# Designing a minibinder against a halobacterial TrmB protein

The target was the transcription regulator TrmB N-terminal domain-containing protein from Halobacteria.

Target sequence: MKDISSHEQSVELLQQLGLKEYEAKCFVALSRLPKATAKDISDVSEVPRTRVYDAIRVLEAKGLVEIQHSNPQQYRAVKIDEAAATLREEFESRTEKLADSLASIDAVSLEEDEEEVAHEVWSLSGESAIRNRTKSLLDDADDEIVLVVGDESKLTEDLFDQLRAAQDRGTTVLVGTVSDDLRDRVVESMPDVEVFVSELEWLSELEDDPTDTVSISQLLLVDRSSILVSTT

Starting binder sequence: SALEKAIKFLAKLAKKAGPNGAVLIPFKEKDSNSPESKKLKKLYKVLYNEFFGDSDGNEIIDFDFDDFEFFLQ

A model of the two together, with the target as the first chain:
């Protein structure tokens, strides 16, 4: 039962990573065998044998399958960690090419009354998107950073590296935390950074209704030019 | 205090963006003339003075939540 669910999930994930259905099924079959002929792959994957050779050609071209030159030929999936790295690098390459392509497209100019209709408050949703925006704001900081964290999950080595890089550029960095425990975590990683503790009641009083819980996970001020505030 | 009111305003804005929501307020040079931009710069000044203590010396910054109601609509 667990193997069937994991098999179906693996096939779906491989398709999301750019493989066609038969290619994904063949790879999952190969990952369960020490090595296999095309017949073996067809039997295990339930992919028609006439379609297995084309699927294997694609997998080999992507670096996901090895061939042992024997009679009959035998195939083997690369190790799982190696396959994952190859797929990740392919997607990274595609997204870099996309970024380059988008950067080469001319912007559309809207000259009429942009200032009169512009709203200066923007919203962003999603943990990854917020993390990437935070990184961009910290990387671009020239003068000062105030970062208040309300959640231990935000105190990552990547964050500390970004704050240290800002200090190395001469940027003033002030870190606020909502507890003594979080302050101690910051001091351990950045002993020379200015840090303060805000009272827990200060943040908890942001909830006007017990059924409507909102807590700040992060408040960021950069260069007197940006405010970013996020919730859990 | 003005800081507490400012933080409550920002939290309510972020909540409107949904779960795991965030609000970004950039201040660009061309934005300086609108009434909305001036109110948002006042918000930044309230926050900045709390953490760096850099006001025009004796300036008292008052935060009126009603001035910001427009952004919560």
């Amino acid at each position: 039962m667990k193997d069937i669910s994991s098999h179906e999930q693996s096939v779906e994930l491989l398709q999301q990573l750019g493989l066609k259905e038969y290619e994904a099924k063949c790879f999952v079959a190969l990952s369960r065998l020490p090595k296999a002929t095309a017949k073996d792959i067809s039997d295990v994957s339930e992919v028609p044998r006439t379609r297995v050779y084309d699927a294997i050609r694609v997998l080999e071209a992507k670096g996901l399958v090895e061939i042992q030159h024997s009679n009959p030929q035998q195939y083997r999936a690369v190790k799982i960690d190696e396959a994952a790295a190859t797929l990740r690098e392919e997607f990274e390459s595609r997204t870099e090419k996309l970024a380059d392509s988008l950067a080469s497209i001319d912007a559309v100019s809207l000259e009429e009354d942009e200032e009169e209709v512009a709203h200066e408050v923007w919203s962003l949703s999603g943990e990854s998107a917020i993390r990437n925006r935070t990184k961009s704001l910290l990387d671009d900081a020239d003068d000062e950073i105030v970062l208040v964290v309300g959640d231990e999950s935000k105190l990552t080595e990547d964050l500390f590296d970004q704050l240290r890089a800002a200090q190395d550029r001469g940027t003033t960095v002030l870190v606020g935390t909502v507890s003594d425990d979080l302050r101690d975590r910051v001091v351990e990683s950045m002993p020379d950074v200015e840090v303060f503790v805000s009272e827990l009641e200060w943040l908890s009083e942001l909830e006007d209704d017990p059924t409507d819980t909102v807590s700040i996970s992060q408040l960021l001020l950069v260069d007197r030019s940006s405010i970013l505030v996020s919730t859990t | 205090s003005a800081l507490e009111k400012a933080i409550k305003f920002l939290a309510k804005l972020a909540k409107k963006a949904g779960p795991n929501g965030a609000v970004l307020i950039p201040f660009k040079e061309k934005d300086s003339n609108s009434p909305e931009s001036k109110k948002l710069k006042k918000l930044y000044k309230v926050l900045y003075n709390e953490f760096f203590g850099d006001s025009d010396g004796n300036e008292i910054i008052d935060f009126d939540f009603d001035d910001f109601e427009f952004f919560l609509q």

All structures and binding outcomes described here were computed, and none was measured.

## The binder's strand and first helix

The first variant made two replacements in the binder, L24->M in its strand and E36->L in its second helix. As far as binding the target went, the pair was predicted to be detrimental. M24 kept the backbone hydrogen bond to target W122, but its side chain left L228 for R133 and L137. L36 reached target H119, where the glutamate had found no steady partner. Elsewhere, binder V23 gained packing, while binder L13 and Y48 lost their contacts with target V121 and R224, respectively. Neither replacement could be blamed individually, and the starting sequence remained the working design.

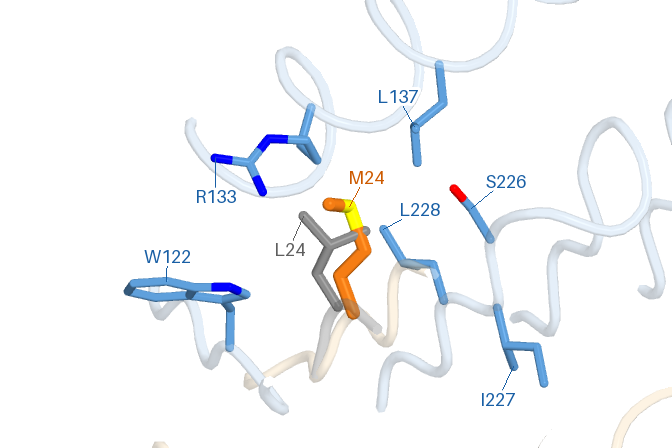
L24->M near target W122, R133, L137 and L228, with the old side chain in gray, the new one in orange and target residues in blue. Here and below, any dashes link polar atoms that lie close in one sampled model; the discussion ignores those that don't recur across predictions.

When A14->L was applied to the binder's first helix, predicted binding went up. Alanine had touched only target V229, whereas leucine lay against V214, I216, V229 and S230. The larger branched side chain probably filled nonpolar space that a methyl group had left open, burying more hydrophobic surface. L14 joined the working design.

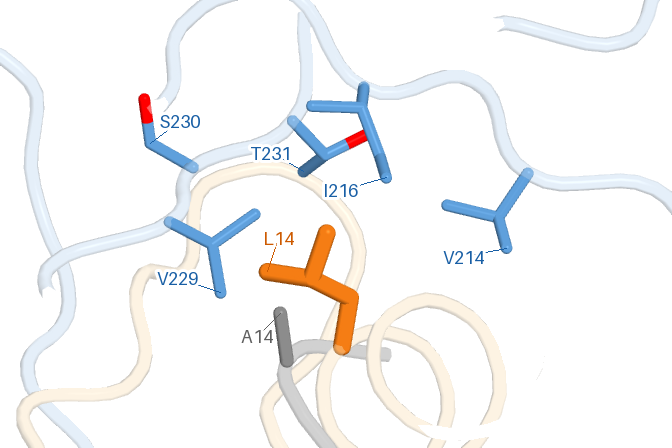
A14->L beside target V214, I216, V229 and S230.

Against the target, the L24->E form performed on a par with the working design in the model. Leucine had by now been resting on target R133 as well as L228. Glutamate retained the L228 contact and the backbone bond to W122, formed a salt bridge with R133 and hydrogen-bonded to S226. Charged groups pay a price for shedding water, which may have offset these new interactions. Leucine stayed.

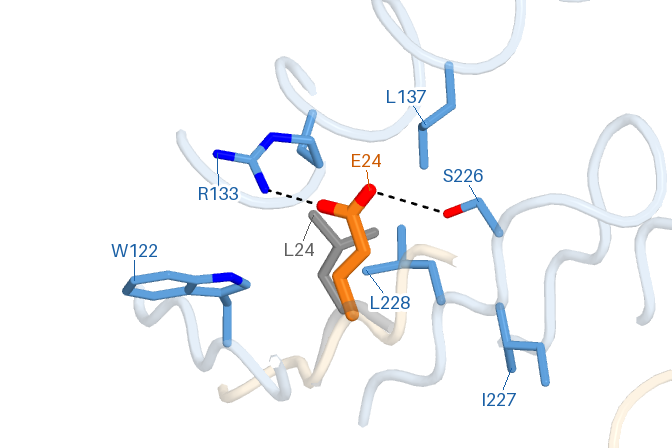
L24->E with target W122, R133, S226 and L228.

The next variant combined P19->K, in the loop before the binder's strand, with V23->K in the strand itself. For target binding, the pair was computed to be neutral. Position 19 only grazed the target with either residue. K23 preserved the backbone bond to target V229, lay along V121 and S123, and hydrogen-bonded to S123. These additions brought no evident benefit, and neither lysine was kept.

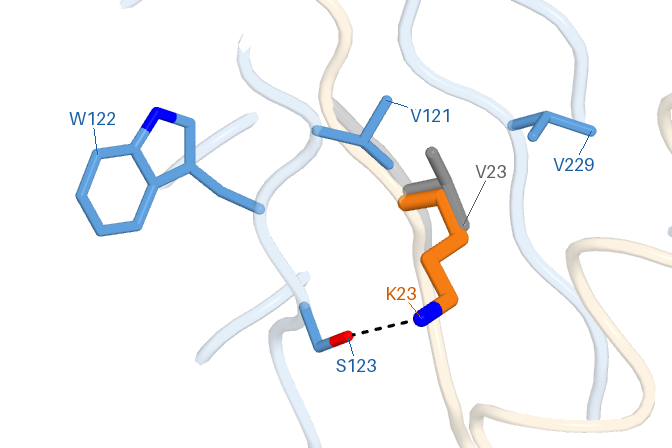
V23->K with target V121, S123 and V229.

With I7->V in the first helix and L24->G in the strand, predicted binding went down sharply. V7 still met target W202 and also touched L203 and L206. G24 held the backbone bond to W122 but had no side chain to cover R133 and L228. Glycine also makes a strand more flexible, so position 24 was the likelier source of the loss, although the two replacements were not tested apart. Both were discarded.

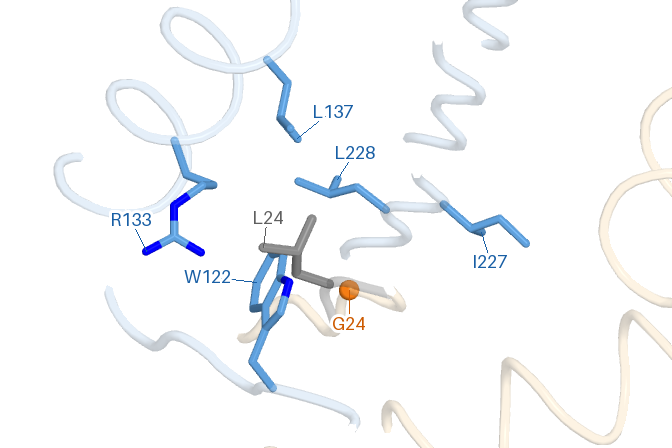
L24->G with target W122, R133 and L228.

The form carrying A11->K in the first helix and N20->G in the following loop was predicted to perform better than the working design. A11 had only brushed target V214. The long lysine chain ran along D212, V214 and I216, while its amino group formed a salt bridge with D212 and hydrogen bonds to the backbone of W202, S204 and V214. Lysine can suit such a site because it pairs a nonpolar stem with a charged tip.

G20 kept the backbone bond to target G126 and added one to T232. That bond had also appeared with N20 in the neutral L24->E and P19->K/V23->K variants. This pointed toward the lysine as the main contributor without proving it. Both replacements were carried forward.

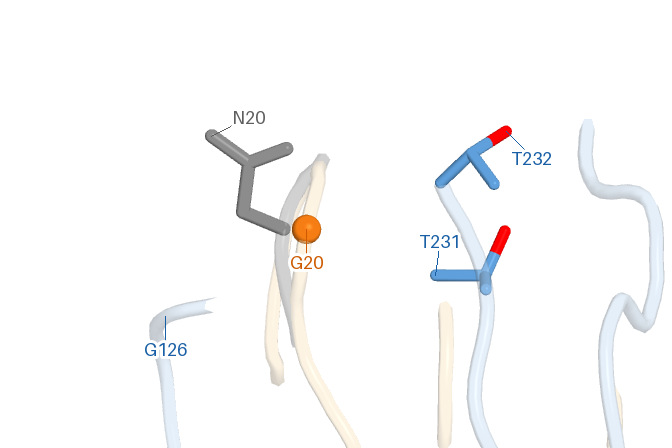
N20->G with target G126, T231 and T232.

## The start of the binder's strand

As far as predicted binding went, G21->S was neutral. Glycine and serine made the same backbone hydrogen bond to target T231, and the added hydroxyl found no steady partner. Binder L10 and A22 picked up contacts with target V229 and L228, respectively, to no clear effect. The working design kept G21.

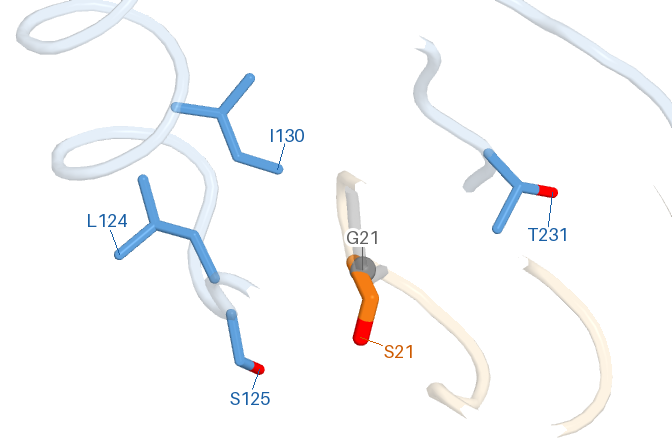
G21->S near target L124, S125, I130 and T231.

When A22->G was applied, modelled binding stayed flat. The backbone bond to target L124 survived, while the alanine's packing against I130 and S230 disappeared. That small contact was apparently dispensable, and the result showed that a glycine in this strand was not always costly. Alanine was retained.

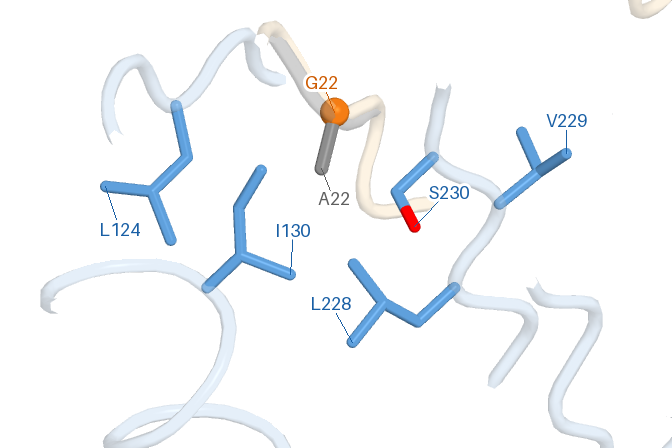
A22->G with target L124, I130 and S230.

## Contacts along the binder's helices

The F70->Y form, altered in the binder's third helix, was computed to perform on a par with the working design. Phenylalanine had rested on target H119, whereas tyrosine hardly reached it. Since loosening this contact made little difference, it was probably peripheral. F70 stayed.

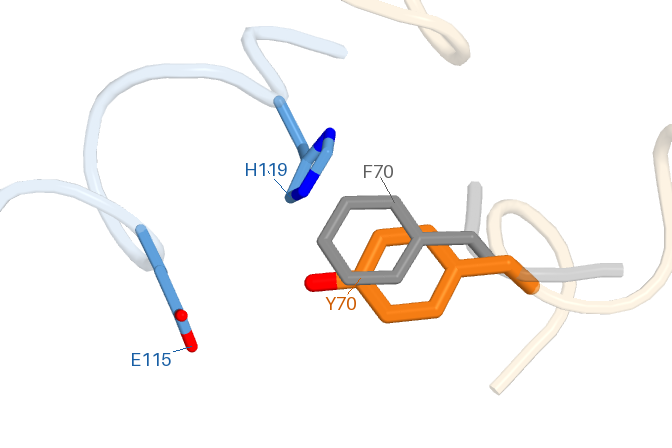
F70->Y near target E115 and H119.

In terms of binding the target, E50->I in the second helix was also predicted to be neutral. Glutamate had hydrogen-bonded to target S198, and isoleucine merely skimmed S198 and L219. Next door, binder F51 gained contact with target V175 and G176, while binder F52 lost V146. The isoleucine seemed too far out to bury much surface, and it was not adopted.

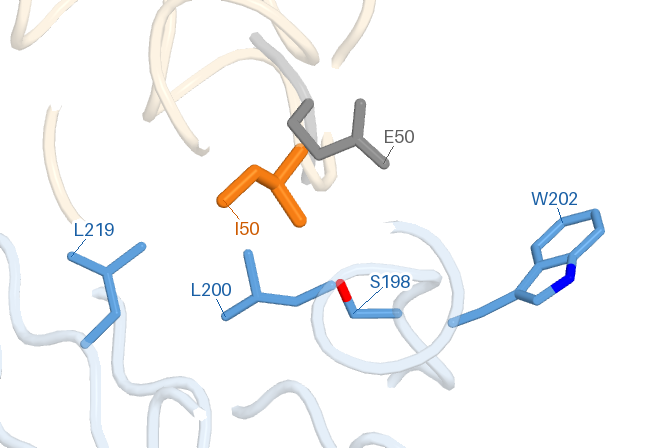
E50->I with target S198 and L219.

With E29->K in the loop after the strand and E50->A in the second helix, predicted binding again held level. Position 29 had no lasting target contact with either charge. A50 gave up the hydrogen bond to target S198 and made nothing in its place. Together with the isoleucine variant, this suggested that the bond was worth little, as is common where water competes for polar groups. The working design was unchanged.

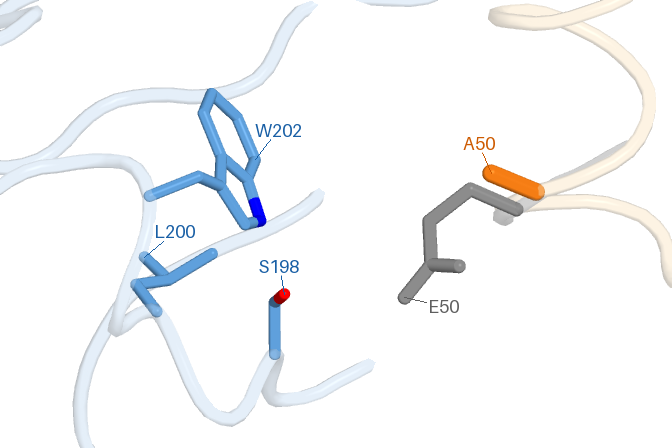
E50->A near target S198, L200 and W202.

Against the target, the L13->F form performed worse than the working design in the model. Both side chains reached from the first helix to target V121, so the ring acquired no new partner. Binder L10 even gained a contact with target V229, and binder Y44 a hydrogen bond to the backbone of V222. The contacts did not explain the decline, though a rigid ring may have fitted less comfortably than leucine. L13 was kept.

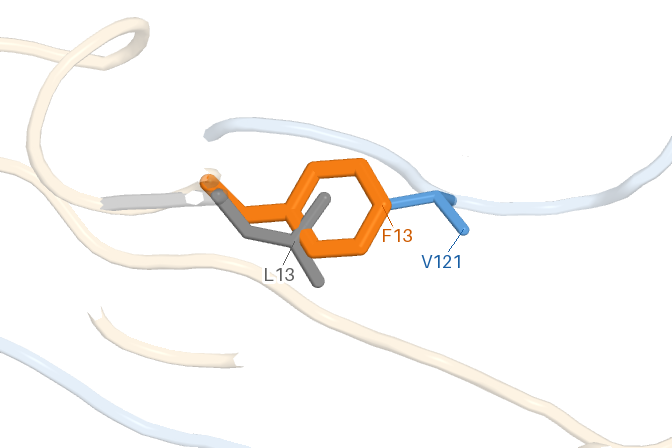
L13->F beside target V121.

## The strand's flanks and the binder's N-terminal end

The next variant paired L24->Y in the strand with F27->L just beyond it. For binding the target, the combination was predicted to be beneficial. Y24 maintained the backbone bond to target W122 and spread across W122, R133, L137 and L228, where leucine had covered only R133 and L228. An aromatic ring offers a broad face to both hydrophobic side chains and arginine.

L27 kept its backbone bond and packing with target S225 but gave up the phenylalanine's contacts with R224, S226 and I227. Binder K11 also lost its bond to the backbone of target V214. The tyrosine's wider coverage was a plausible reason for the gain, but no variant separated it from L27. Both entered the working design.

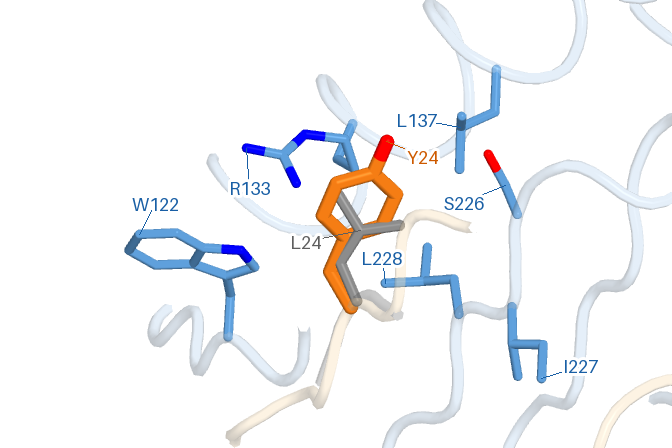
L24->Y with target W122, R133, L137 and L228.

When E4->K in the first helix was applied along with G21->S, computed binding stayed flat. Neither residue at position 4 engaged the target steadily, so the charge reversal had little to act on. S21 again made only the backbone bond to target T231. Binder Y24 lost contact with target R133 at no apparent cost. Neither replacement was kept.

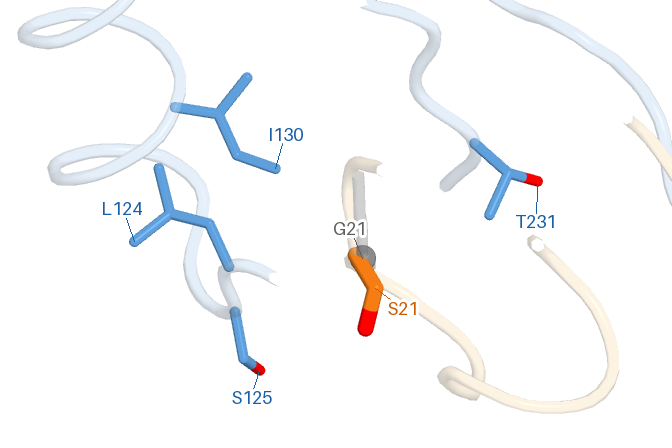
G21->S with target L124, S125, I130 and T231.

The form with L3->R and K8->Q, both in the first helix, was predicted to perform worse than the working design. L3 had lightly touched target W202, and arginine instead formed a salt bridge with E205. K8 had grazed target D209, while glutamine settled against L206. Further along the helix, however, binder K11 lost its salt bridge with target D212 and its hydrogen bonds to the backbone of W202 and S204. The new contacts may have come at the expense of a more valuable network. The pair was dropped.

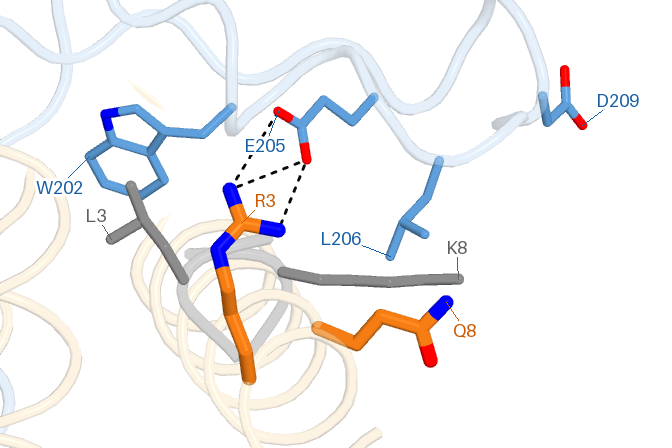
L3->R and K8->Q with target W202, E205, L206 and D209.

Applied alone to the working design that now carried Y24 and L27, G21->S was predicted to be neutral for binding. The backbone bond to target T231 persisted, and binder A22 again picked up target L228. As before, position 21 appeared to act through its backbone, and glycine stayed.

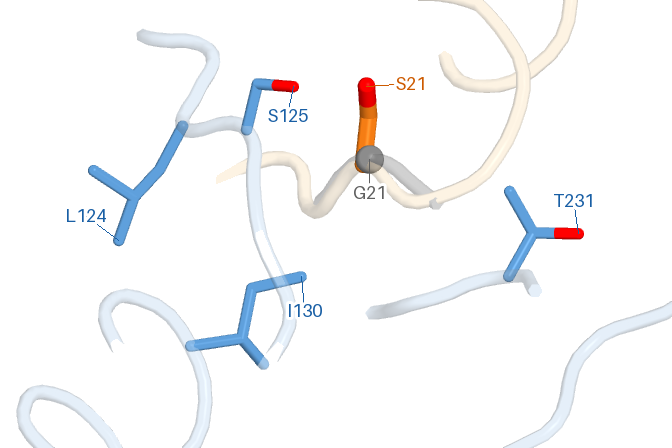
G21->S alongside target L124, S125, I130 and T231.

## What the target wants from a binder

The best design carried A11->K, A14->L, N20->G, L24->Y and F27->L. It was predicted to bind far better than the starting binder, and its interface was modelled with confidence.

Final binder sequence: SALEKAIKFLKKLLKKAGPGGAVYIPLKEKDSNSPESKKLKKLYKVLYNEFFGDSDGNEIIDFDFDDFEFFLQ

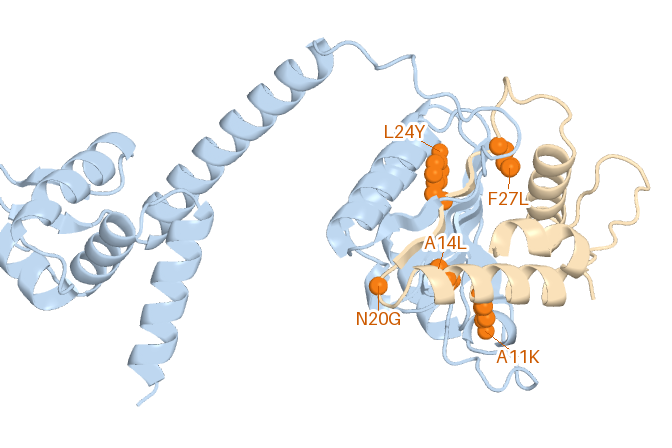
The whole final complex, with the target in pale blue, the binder in pale orange and side chains that differ from the start as orange spheres.

The predictions favored a binder whose residues 20 to 27 made backbone hydrogen bonds to target W122, L124 and G126 on one side and S225, I227, V229, T231 and T232 on the other. Glycine or serine served at binder position 21, and alanine or glycine at 22. At position 24 they favored a substantial side chain over target L228, with tyrosine, accompanied by L27, faring best and glutamate matching leucine. Size alone was no guarantee, since the variant with methionine, which left L228, fared worse.

In the first helix, the predictions favored leucine at 14 to fill the space by target V214 and V229, and lysine at 11, introduced with G20, to reach D212 and the nearby backbone. In the second helix, binder Y44 hydrogen-bonded to target E144 and the R224 backbone, while L43, L47, F51 and F52 covered a largely hydrophobic surface including V146, L219, L221 and I227. These residues were never replaced, so their importance was inferred from structure alone.

The replacements tried at binder positions 4, 19, 23, 29, 50 and 70 offered no predicted advantage. The predictions argued against phenylalanine at 13, against stripping the side chain from 24 while shortening I7, and against changes at 3 and 8 that won new contacts but coincided with the loss of K11's polar network.